# An antibody at the aromatic face of a cold-shock protein

The target is a cold-shock protein from a candidate division WOR-3 bacterium, part of a family known for binding single-stranded nucleic acids.

Target sequence: MQRGQVKWYDEQRGFGFIRAEVGDRDVFVYSEDIVDKGERVLKPGEWVKFEITEAAQGPRAVNVQRELASVKD

The binder is an antibody Fv, with each chain numbered sequentially.

Starting design: VH: QVQLVESGGGVVQPGRSLRLSCAASGFTFIDNLMHWVRQTTGKGLEWVAIINAEEGSKYYADSVKGRLTISRDNSKNTLYLQMNSLRVEDTALYYCAREPKRGTKTLLGMDIWGQGTMVTVSS VL: DIQMTQSPSTLSASVGDRVTITCRASQSVRNLLAWYQQKPGKAPNLLIYKASTLLSGVPSRFSGSGSGTEFTLTISSLQPDDFATYYCQQTLIPQTFGQGTRVEIK

The two are predicted to dock like this:
């Protein structure tokens, strides 16, 4: 799992881009790959966790989840 | 009043490059997603690419990925298509078209099209 | 890519006829489906978006229906101005058009 920040998300079409924290690159995200319970919609600026797989359009984020708040010691 | 005008088409040999332009007038250019669509007698209408108001968000049809590049200059109200490594199958009439955007929602359709500019790739 | 298949490819009709054109998607496109009309030498004109919403200024004899994988464009009473080619388009990304349906005079 790696971290990234949602750069853009088109709710109507169900896809967007995440800026990966490592490598500082854009990765596609599709609504079908958002595994959070409830909404399959991301907001620009949200932090997410995901895995990268390679797809025809370039790197694709899978198993995308909204990041939980940090736990202190 | 509201119009899109394509230019830059022509006849070129395979492997060459062309740059198409689409001049917009009569509407607020930055309030629109912009598309390129091409048309041939054999394949009909084929969607090529989309760009939102920001140059960083672009998407391409698989048939043109890596060879064609969509871009826009919002200060000039102009959309571009850089066409590299052209193939005979890229021969088509190329349209630009707008998709109105209001906030986070878009029309989900292209309501204004240009007249098209012809690209012919032949030996 | 999502394949869009229109039927019929060509349709002969008379003024006053009810015309129905079908568009089938290879997988669900929800209601993200647009219909266009195109006359020779002209750019396509948007008629319907979101499967069933008429663009402002489009005559009410045009209607769209369907969702998921099956969609229909209906012209309730064909007029002389309606002889044209009609295309469906799924408006996800990447987008695809149907192959077109040419409506001809009988």

The site combines strands bearing the aromatic residues Trp8, Phe15, Phe17 and Phe28 with a polar loop running from Glu11 to Arg13. All structures and outcomes here come from computation, not experiment. Each candidate is compared with the baseline, the best design so far.

## The heavy-chain loops

Heavy Ser57 rests against target Trp8. Does changing Ser57 to Asn send predicted binding up, down or flat?

Result: Up, and this becomes the baseline. Asn57 meets target Phe17, perhaps because its longer side chain reaches further across the aromatic face. Light Arg30 loses its hydrogen bond to the target Arg13 backbone.

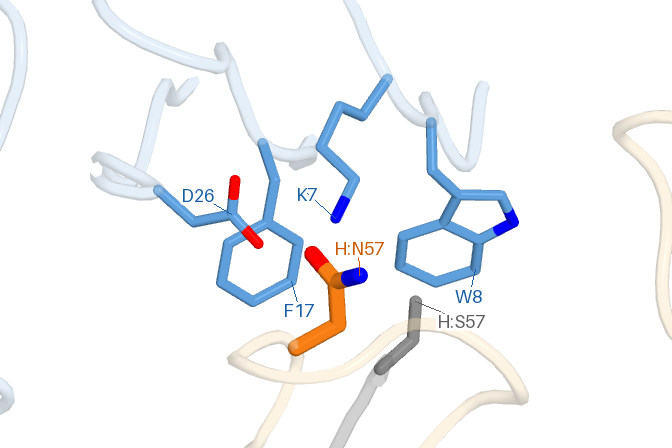
Heavy Ser57 to Asn, with the old side chain gray, the new one orange, and target Lys7, Trp8, Phe17 and Asp26 blue. These views use one predicted model apiece and draw its polar contacts as dashes; only those that persist from model to model count as bonds in the text.

Heavy Lys105 lies against target Glu11 and Gln12. With Lys105 to Asp, is modelled binding tighter or looser?

Result: Looser. Asp105 only grazes Gln12, although heavy Asn57 gains a hydrogen bond to target Asp26. A short, negative side chain is probably a poorer neighbour for Glu11.

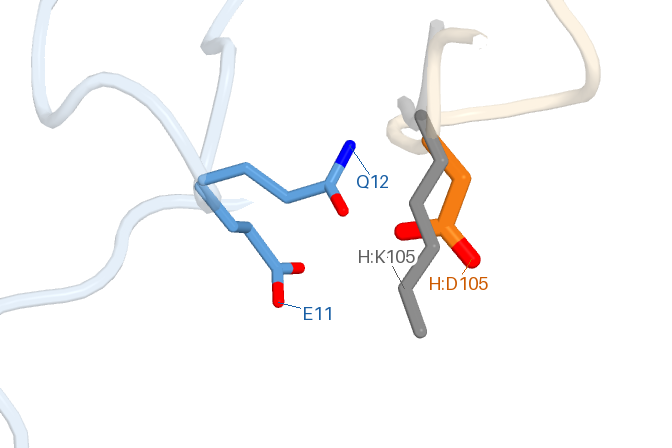
Heavy Lys105 to Asp, beside target Glu11 and Gln12.

Heavy Glu55 has no lasting contact with the target. What happens to predicted affinity with Glu55 to Gly?

Result: It falls sharply, and no reliable complex emerges. Contacts do not explain this, though glycine may make the loop too flexible.

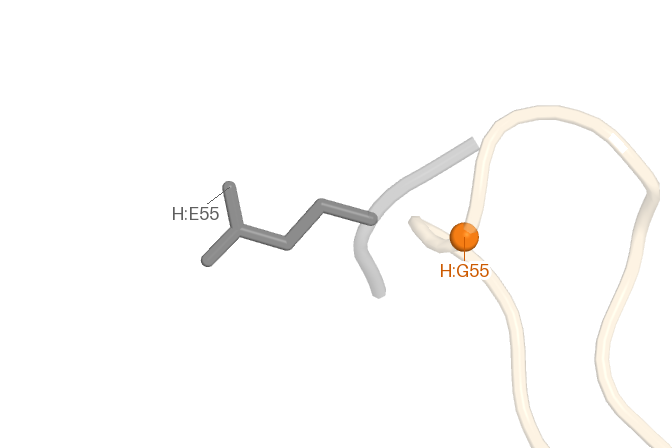
Heavy Glu55 to Gly, overlaid on the baseline pose, with no target residue close enough to draw.

## Where heavy and light chains meet the target

Next come heavy Glu55 to Asp, heavy Leu108 to Gly and light Arg30 to Lys. Leu108 sits against target Gln12 and Arg13, Arg30 hydrogen-bonds to the Gln12 backbone, and Glu55 has no steady partner. Is predicted affinity intact?

Result: No, it drops steeply, and the placement is uncertain. Removing the leucine side chain could leave a gap, but no change is tested separately.

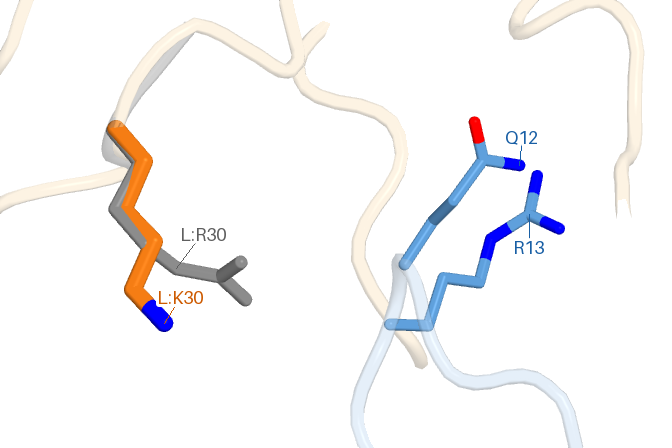
Light Arg30 to Lys, overlaid on the baseline pose near target Gln12 and Arg13.

Heavy Lys101 brushes target Trp8, light Leu32 contacts Arg13, and light Ile93 contacts Phe15. Do Lys101 to Tyr, Leu32 to Met and Ile93 to Pro tighten the modelled grip?

Result: Seemingly not; it loosens greatly, with no dependable docking. Proline might distort light CDR3, though either other change could be responsible.

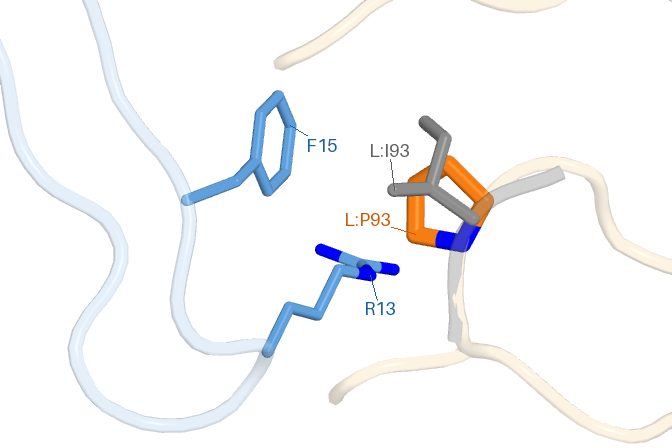
Light Ile93 to Pro, overlaid on the baseline pose near target Arg13 and Phe15.

Heavy Leu33 leans on target Trp8, heavy Gly56 skims Phe17 and Asp26, and light Arg30 bonds to the Gln12 backbone. How does a candidate with Leu33 to Gln, Gly56 to Lys and Arg30 to Gln compare?

Result: It probably underperforms the baseline by far, and its binding mode is unresolved. Lost hydrophobic contact, crowding at position 56 and a lost charge are all possible causes.

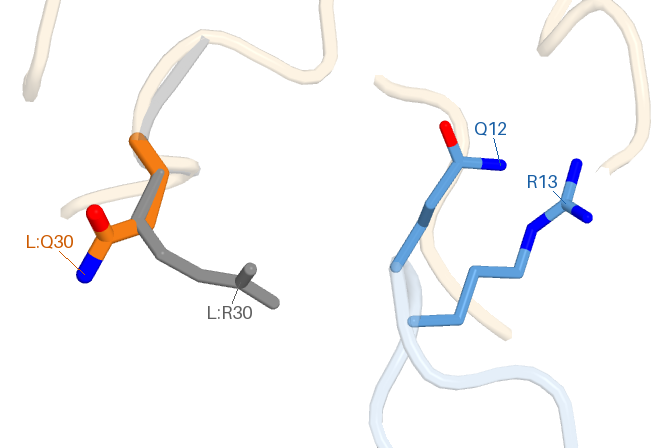
Light Arg30 to Gln, overlaid on the baseline pose near target Gln12 and Arg13.

Now take heavy Glu55 to Thr, light Thr91 to Asn and light Ile93 to Met. Glu55 lacks a steady partner, Thr91 bonds through its backbone to target Arg13, and Ile93 touches Phe15. Is predicted binding up, down or flat?

Result: Far up, and all three changes join the baseline. Thr55 contacts target Lys7 and makes a backbone hydrogen bond to it, Asn91 keeps the Arg13 bond, and flexible Met93 spans Arg13 and Phe15. Heavy Asn57 bonds to target Asp26, while heavy Thr104 gains contact with Tyr9 and a backbone-to-backbone bond with Glu11. The broader interface probably helps, but no single change can take the credit.

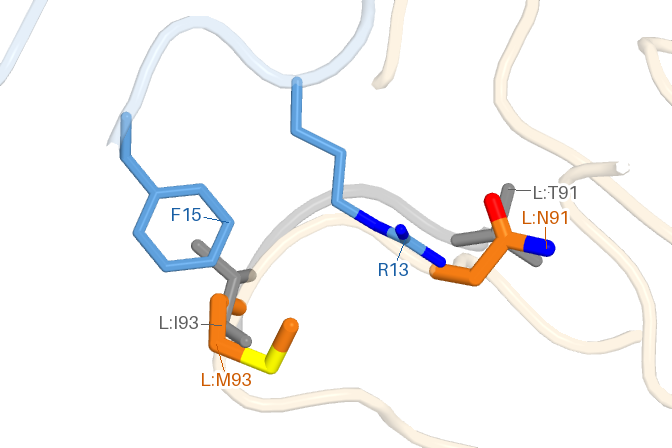
Light Ile93 to Met and Thr91 to Asn, with target Arg13 and Phe15.

## Polar contacts across the site

Heavy Asn57 touches target Trp8 and Phe17 and bonds to Asp26. Heavy Glu99 forms a salt bridge with Arg13, and heavy Thr104 lies against Tyr9 and bonds to Glu11. With Asn57 to Tyr, Glu99 to Tyr and Thr104 to Lys, is modelled binding tighter or looser?

Result: Much looser, with no trustworthy arrangement. Tyrosine cannot replace the salt bridge, and all three new side chains are larger, so several things may contribute.

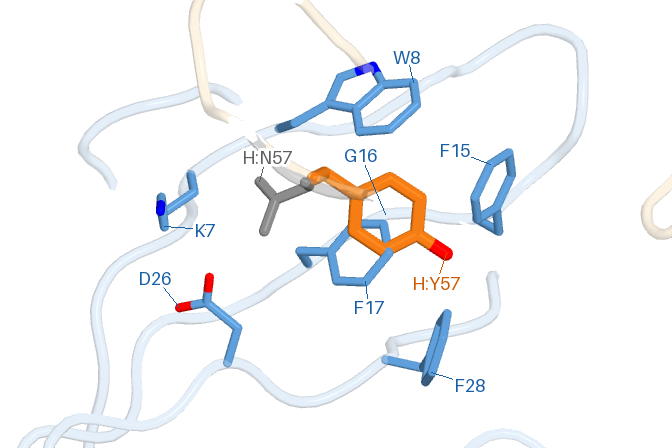
Heavy Asn57 to Tyr, overlaid on the baseline pose near target Trp8, Phe15, Phe17 and Asp26.

What happens to predicted affinity with only heavy Thr104 to Ile, at that same contact with target Tyr9 and Glu11?

Result: It falls a long way. The binder shifts, Ile104 finds no stable partner, and heavy Lys65 and Lys105 lose target Gln57 and Glu11, respectively. Isoleucine is branched like threonine but lacks the hydroxyl, which may matter beside this polar loop.

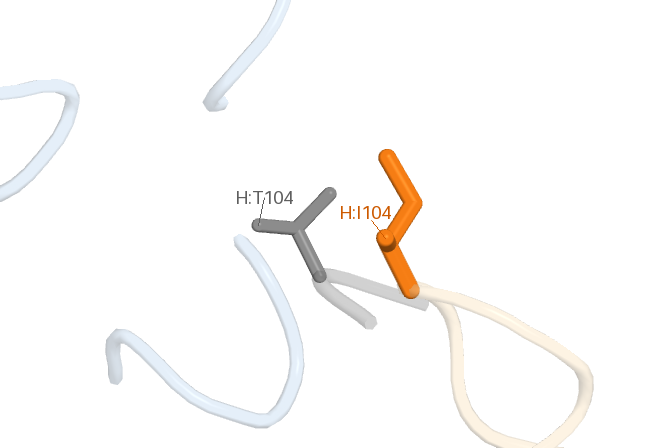
Heavy Thr104 to Ile, with the baseline laid onto the candidate's pose and no target residue close enough to draw.

Light Arg30 hydrogen-bonds to the target Gln12 backbone. Does Arg30 to Asn leave predicted affinity intact?

Result: No, it drops heavily. The antibody docks differently, with Asn30 touching target Phe17 and bonding to Asp26. Arginine's reach and charged tip may help hold the original orientation.

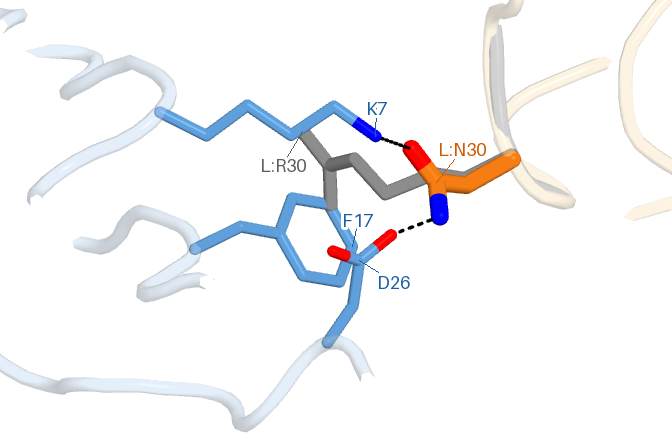
Light Arg30 to Asn near target Lys7, Phe17 and Asp26, with the baseline laid onto the candidate's pose.

## The aromatic face and its rim

Heavy Asn52 rests on target Trp8, heavy Lys101 grazes it, and heavy Lys105 contacts Glu11 and Gln12. Do Asn52 to Leu, Lys101 to Leu and Lys105 to Met strengthen the modelled hold?

Result: Seemingly not; it weakens greatly, and no clear docking remains. Losing two positive charges and an amide together may be too much near the target's acidic residues.

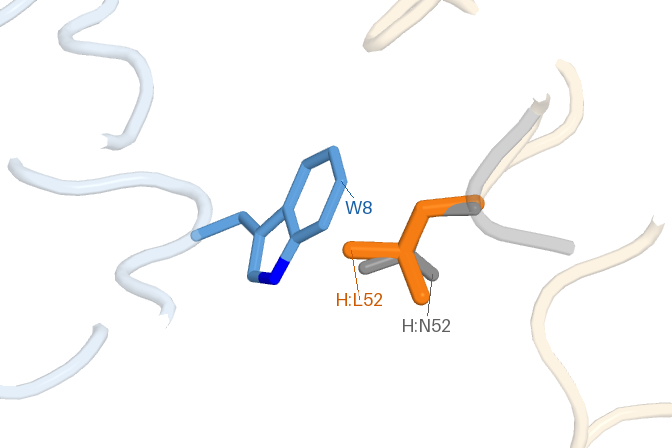
Heavy Asn52 to Leu, overlaid on the baseline pose beside target Trp8.

How does heavy Lys101 to Trp fare alone, replacing that faint contact with target Trp8?

Result: It probably underperforms the baseline by a wide margin. Trp101 makes no lasting target contact, and heavy Thr104 loses target Tyr9. Lysine may support the shape of heavy CDR3 in a way the bulky ring cannot.

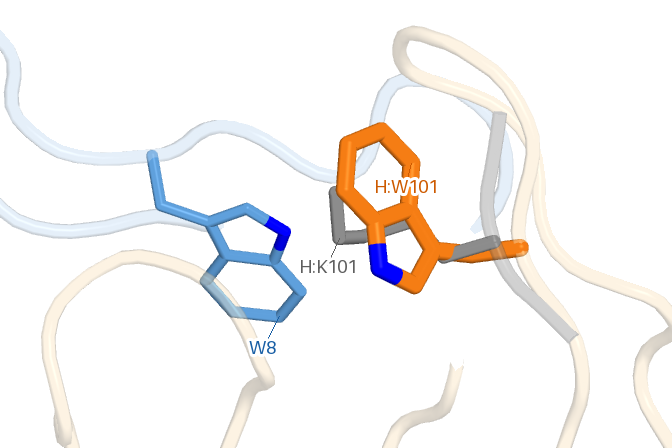
Heavy Lys101 to Trp, with target Trp8.

Heavy Thr106 hydrogen-bonds to target Gln12 and Arg13, heavy Leu108 lies against both, and light Lys50 just reaches Gln12. With Thr106 to Gly, Leu108 to Phe and Lys50 to Phe, is predicted binding up, down or flat?

Result: Far down, without a credible placement. A missing hydroxyl and two added rings may suit this loop poorly, but their effects cannot be separated.

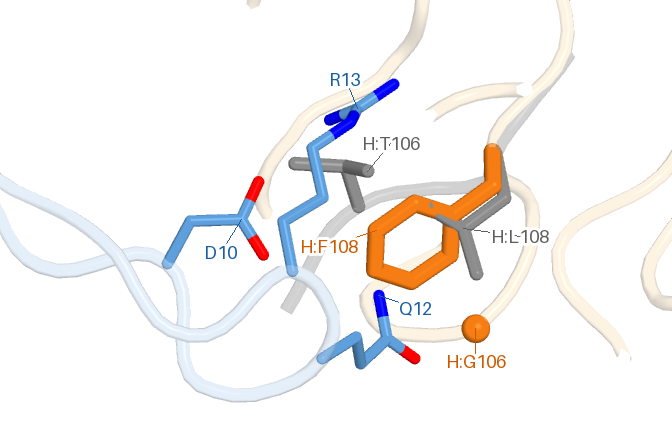
Heavy Leu108 to Phe and Thr106 to Gly, overlaid on the baseline pose near target Asp10, Gln12 and Arg13.

Heavy Asn52 to Asp keeps nearly the same shape against target Trp8. Is modelled binding tighter or looser?

Result: Much looser, and the complex is uncertain. A negative charge is probably costly against the tryptophan ring, and the amide's hydrogen-bond donor is lost too.

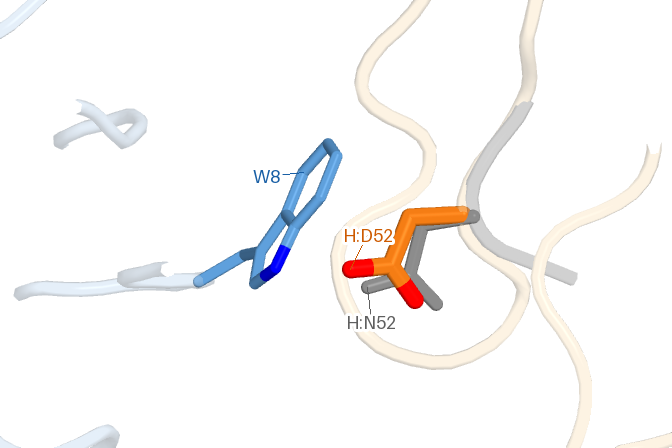
Heavy Asn52 to Asp, overlaid on the baseline pose beside target Trp8.

Heavy Tyr59 touches target Phe28 and Gln57, heavy Lys105 meets Glu11 and Gln12, and light Leu55 has no steady partner. What happens to predicted affinity with Tyr59 to Phe, Lys105 to Asp and Leu55 to Phe?

Result: It rises, and all three are kept. Phe59 adds target Phe15 and Phe17 to its contacts, Asp105 only brushes Gln12, and light Phe55 stays off the interface. Heavy Thr106, light Lys50 and the light Met93 backbone gain hydrogen bonds to target Asp10, Gln12 and Tyr30, respectively. Heavy Thr104 loses its Tyr9 contact and Glu11 bonds. Dropping the tyrosine hydroxyl may let the ring settle among the phenylalanines, but that change is not isolated. Asp105 hurt on its own earlier, so it may merely be tolerated here.

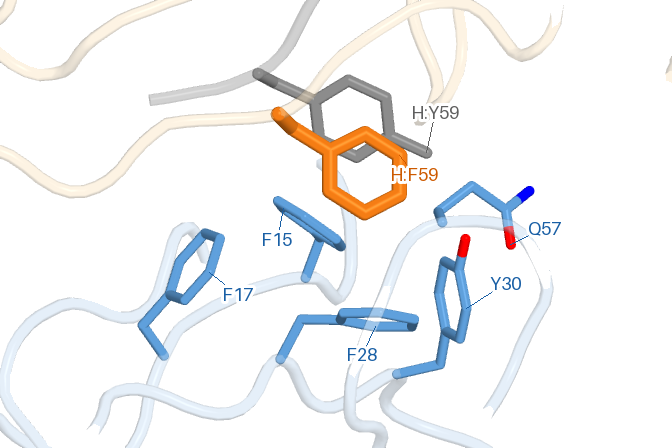
Heavy Tyr59 to Phe, with target Phe15, Phe17, Phe28, Tyr30 and Gln57.

## What this target wants

That last candidate is the best overall, predicted to bind far better than the start, with a confidently modelled interface.

Final design: VH: QVQLVESGGGVVQPGRSLRLSCAASGFTFIDNLMHWVRQTTGKGLEWVAIINAETGNKFYADSVKGRLTISRDNSKNTLYLQMNSLRVEDTALYYCAREPKRGTDTLLGMDIWGQGTMVTVSS VL: DIQMTQSPSTLSASVGDRVTITCRASQSVRNLLAWYQQKPGKAPNLLIYKASTLFSGVPSRFSGSGSGTEFTLTISSLQPDDFATYYCQQNLMPQTFGQGTRVEIK

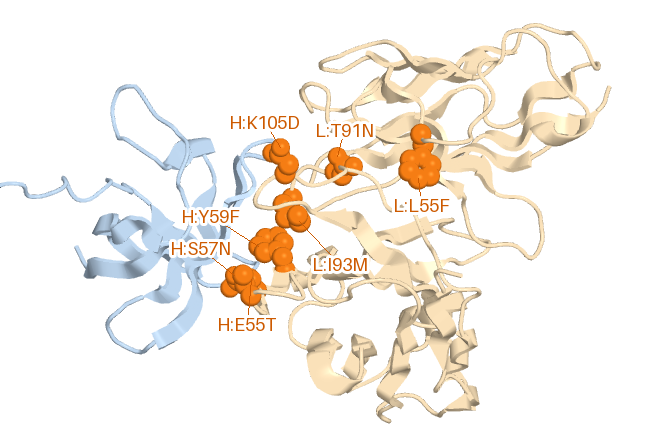
The final complex, with the target pale blue, the binder pale orange and changed side chains as orange spheres.

On the aromatic face, the predictions favor uncharged side chains. Heavy Leu33, Asn52 and Asn57 surround target Trp8, with Asn57 also bonding to Asp26, while heavy Phe59 and light Met93 cover the phenylalanines. Heavy Thr55 meets target Lys7 at the edge.

Around target Gln12 and Arg13, they favor a mix: a negative charge at heavy Glu99, a hydroxyl at heavy Thr106, aliphatic support from heavy Leu108 and light Leu32, and hydrogen bonds from light Arg30, Lys50 and the Asn91 backbone. Many of these preferences rest on contacts and grouped changes.

Single changes give the clearest warnings. The predictions disfavor Asp at heavy 52, Gly at heavy 55, Trp at heavy 101, Ile at heavy 104 and Asn at light 30. Even positions with little target contact can matter greatly.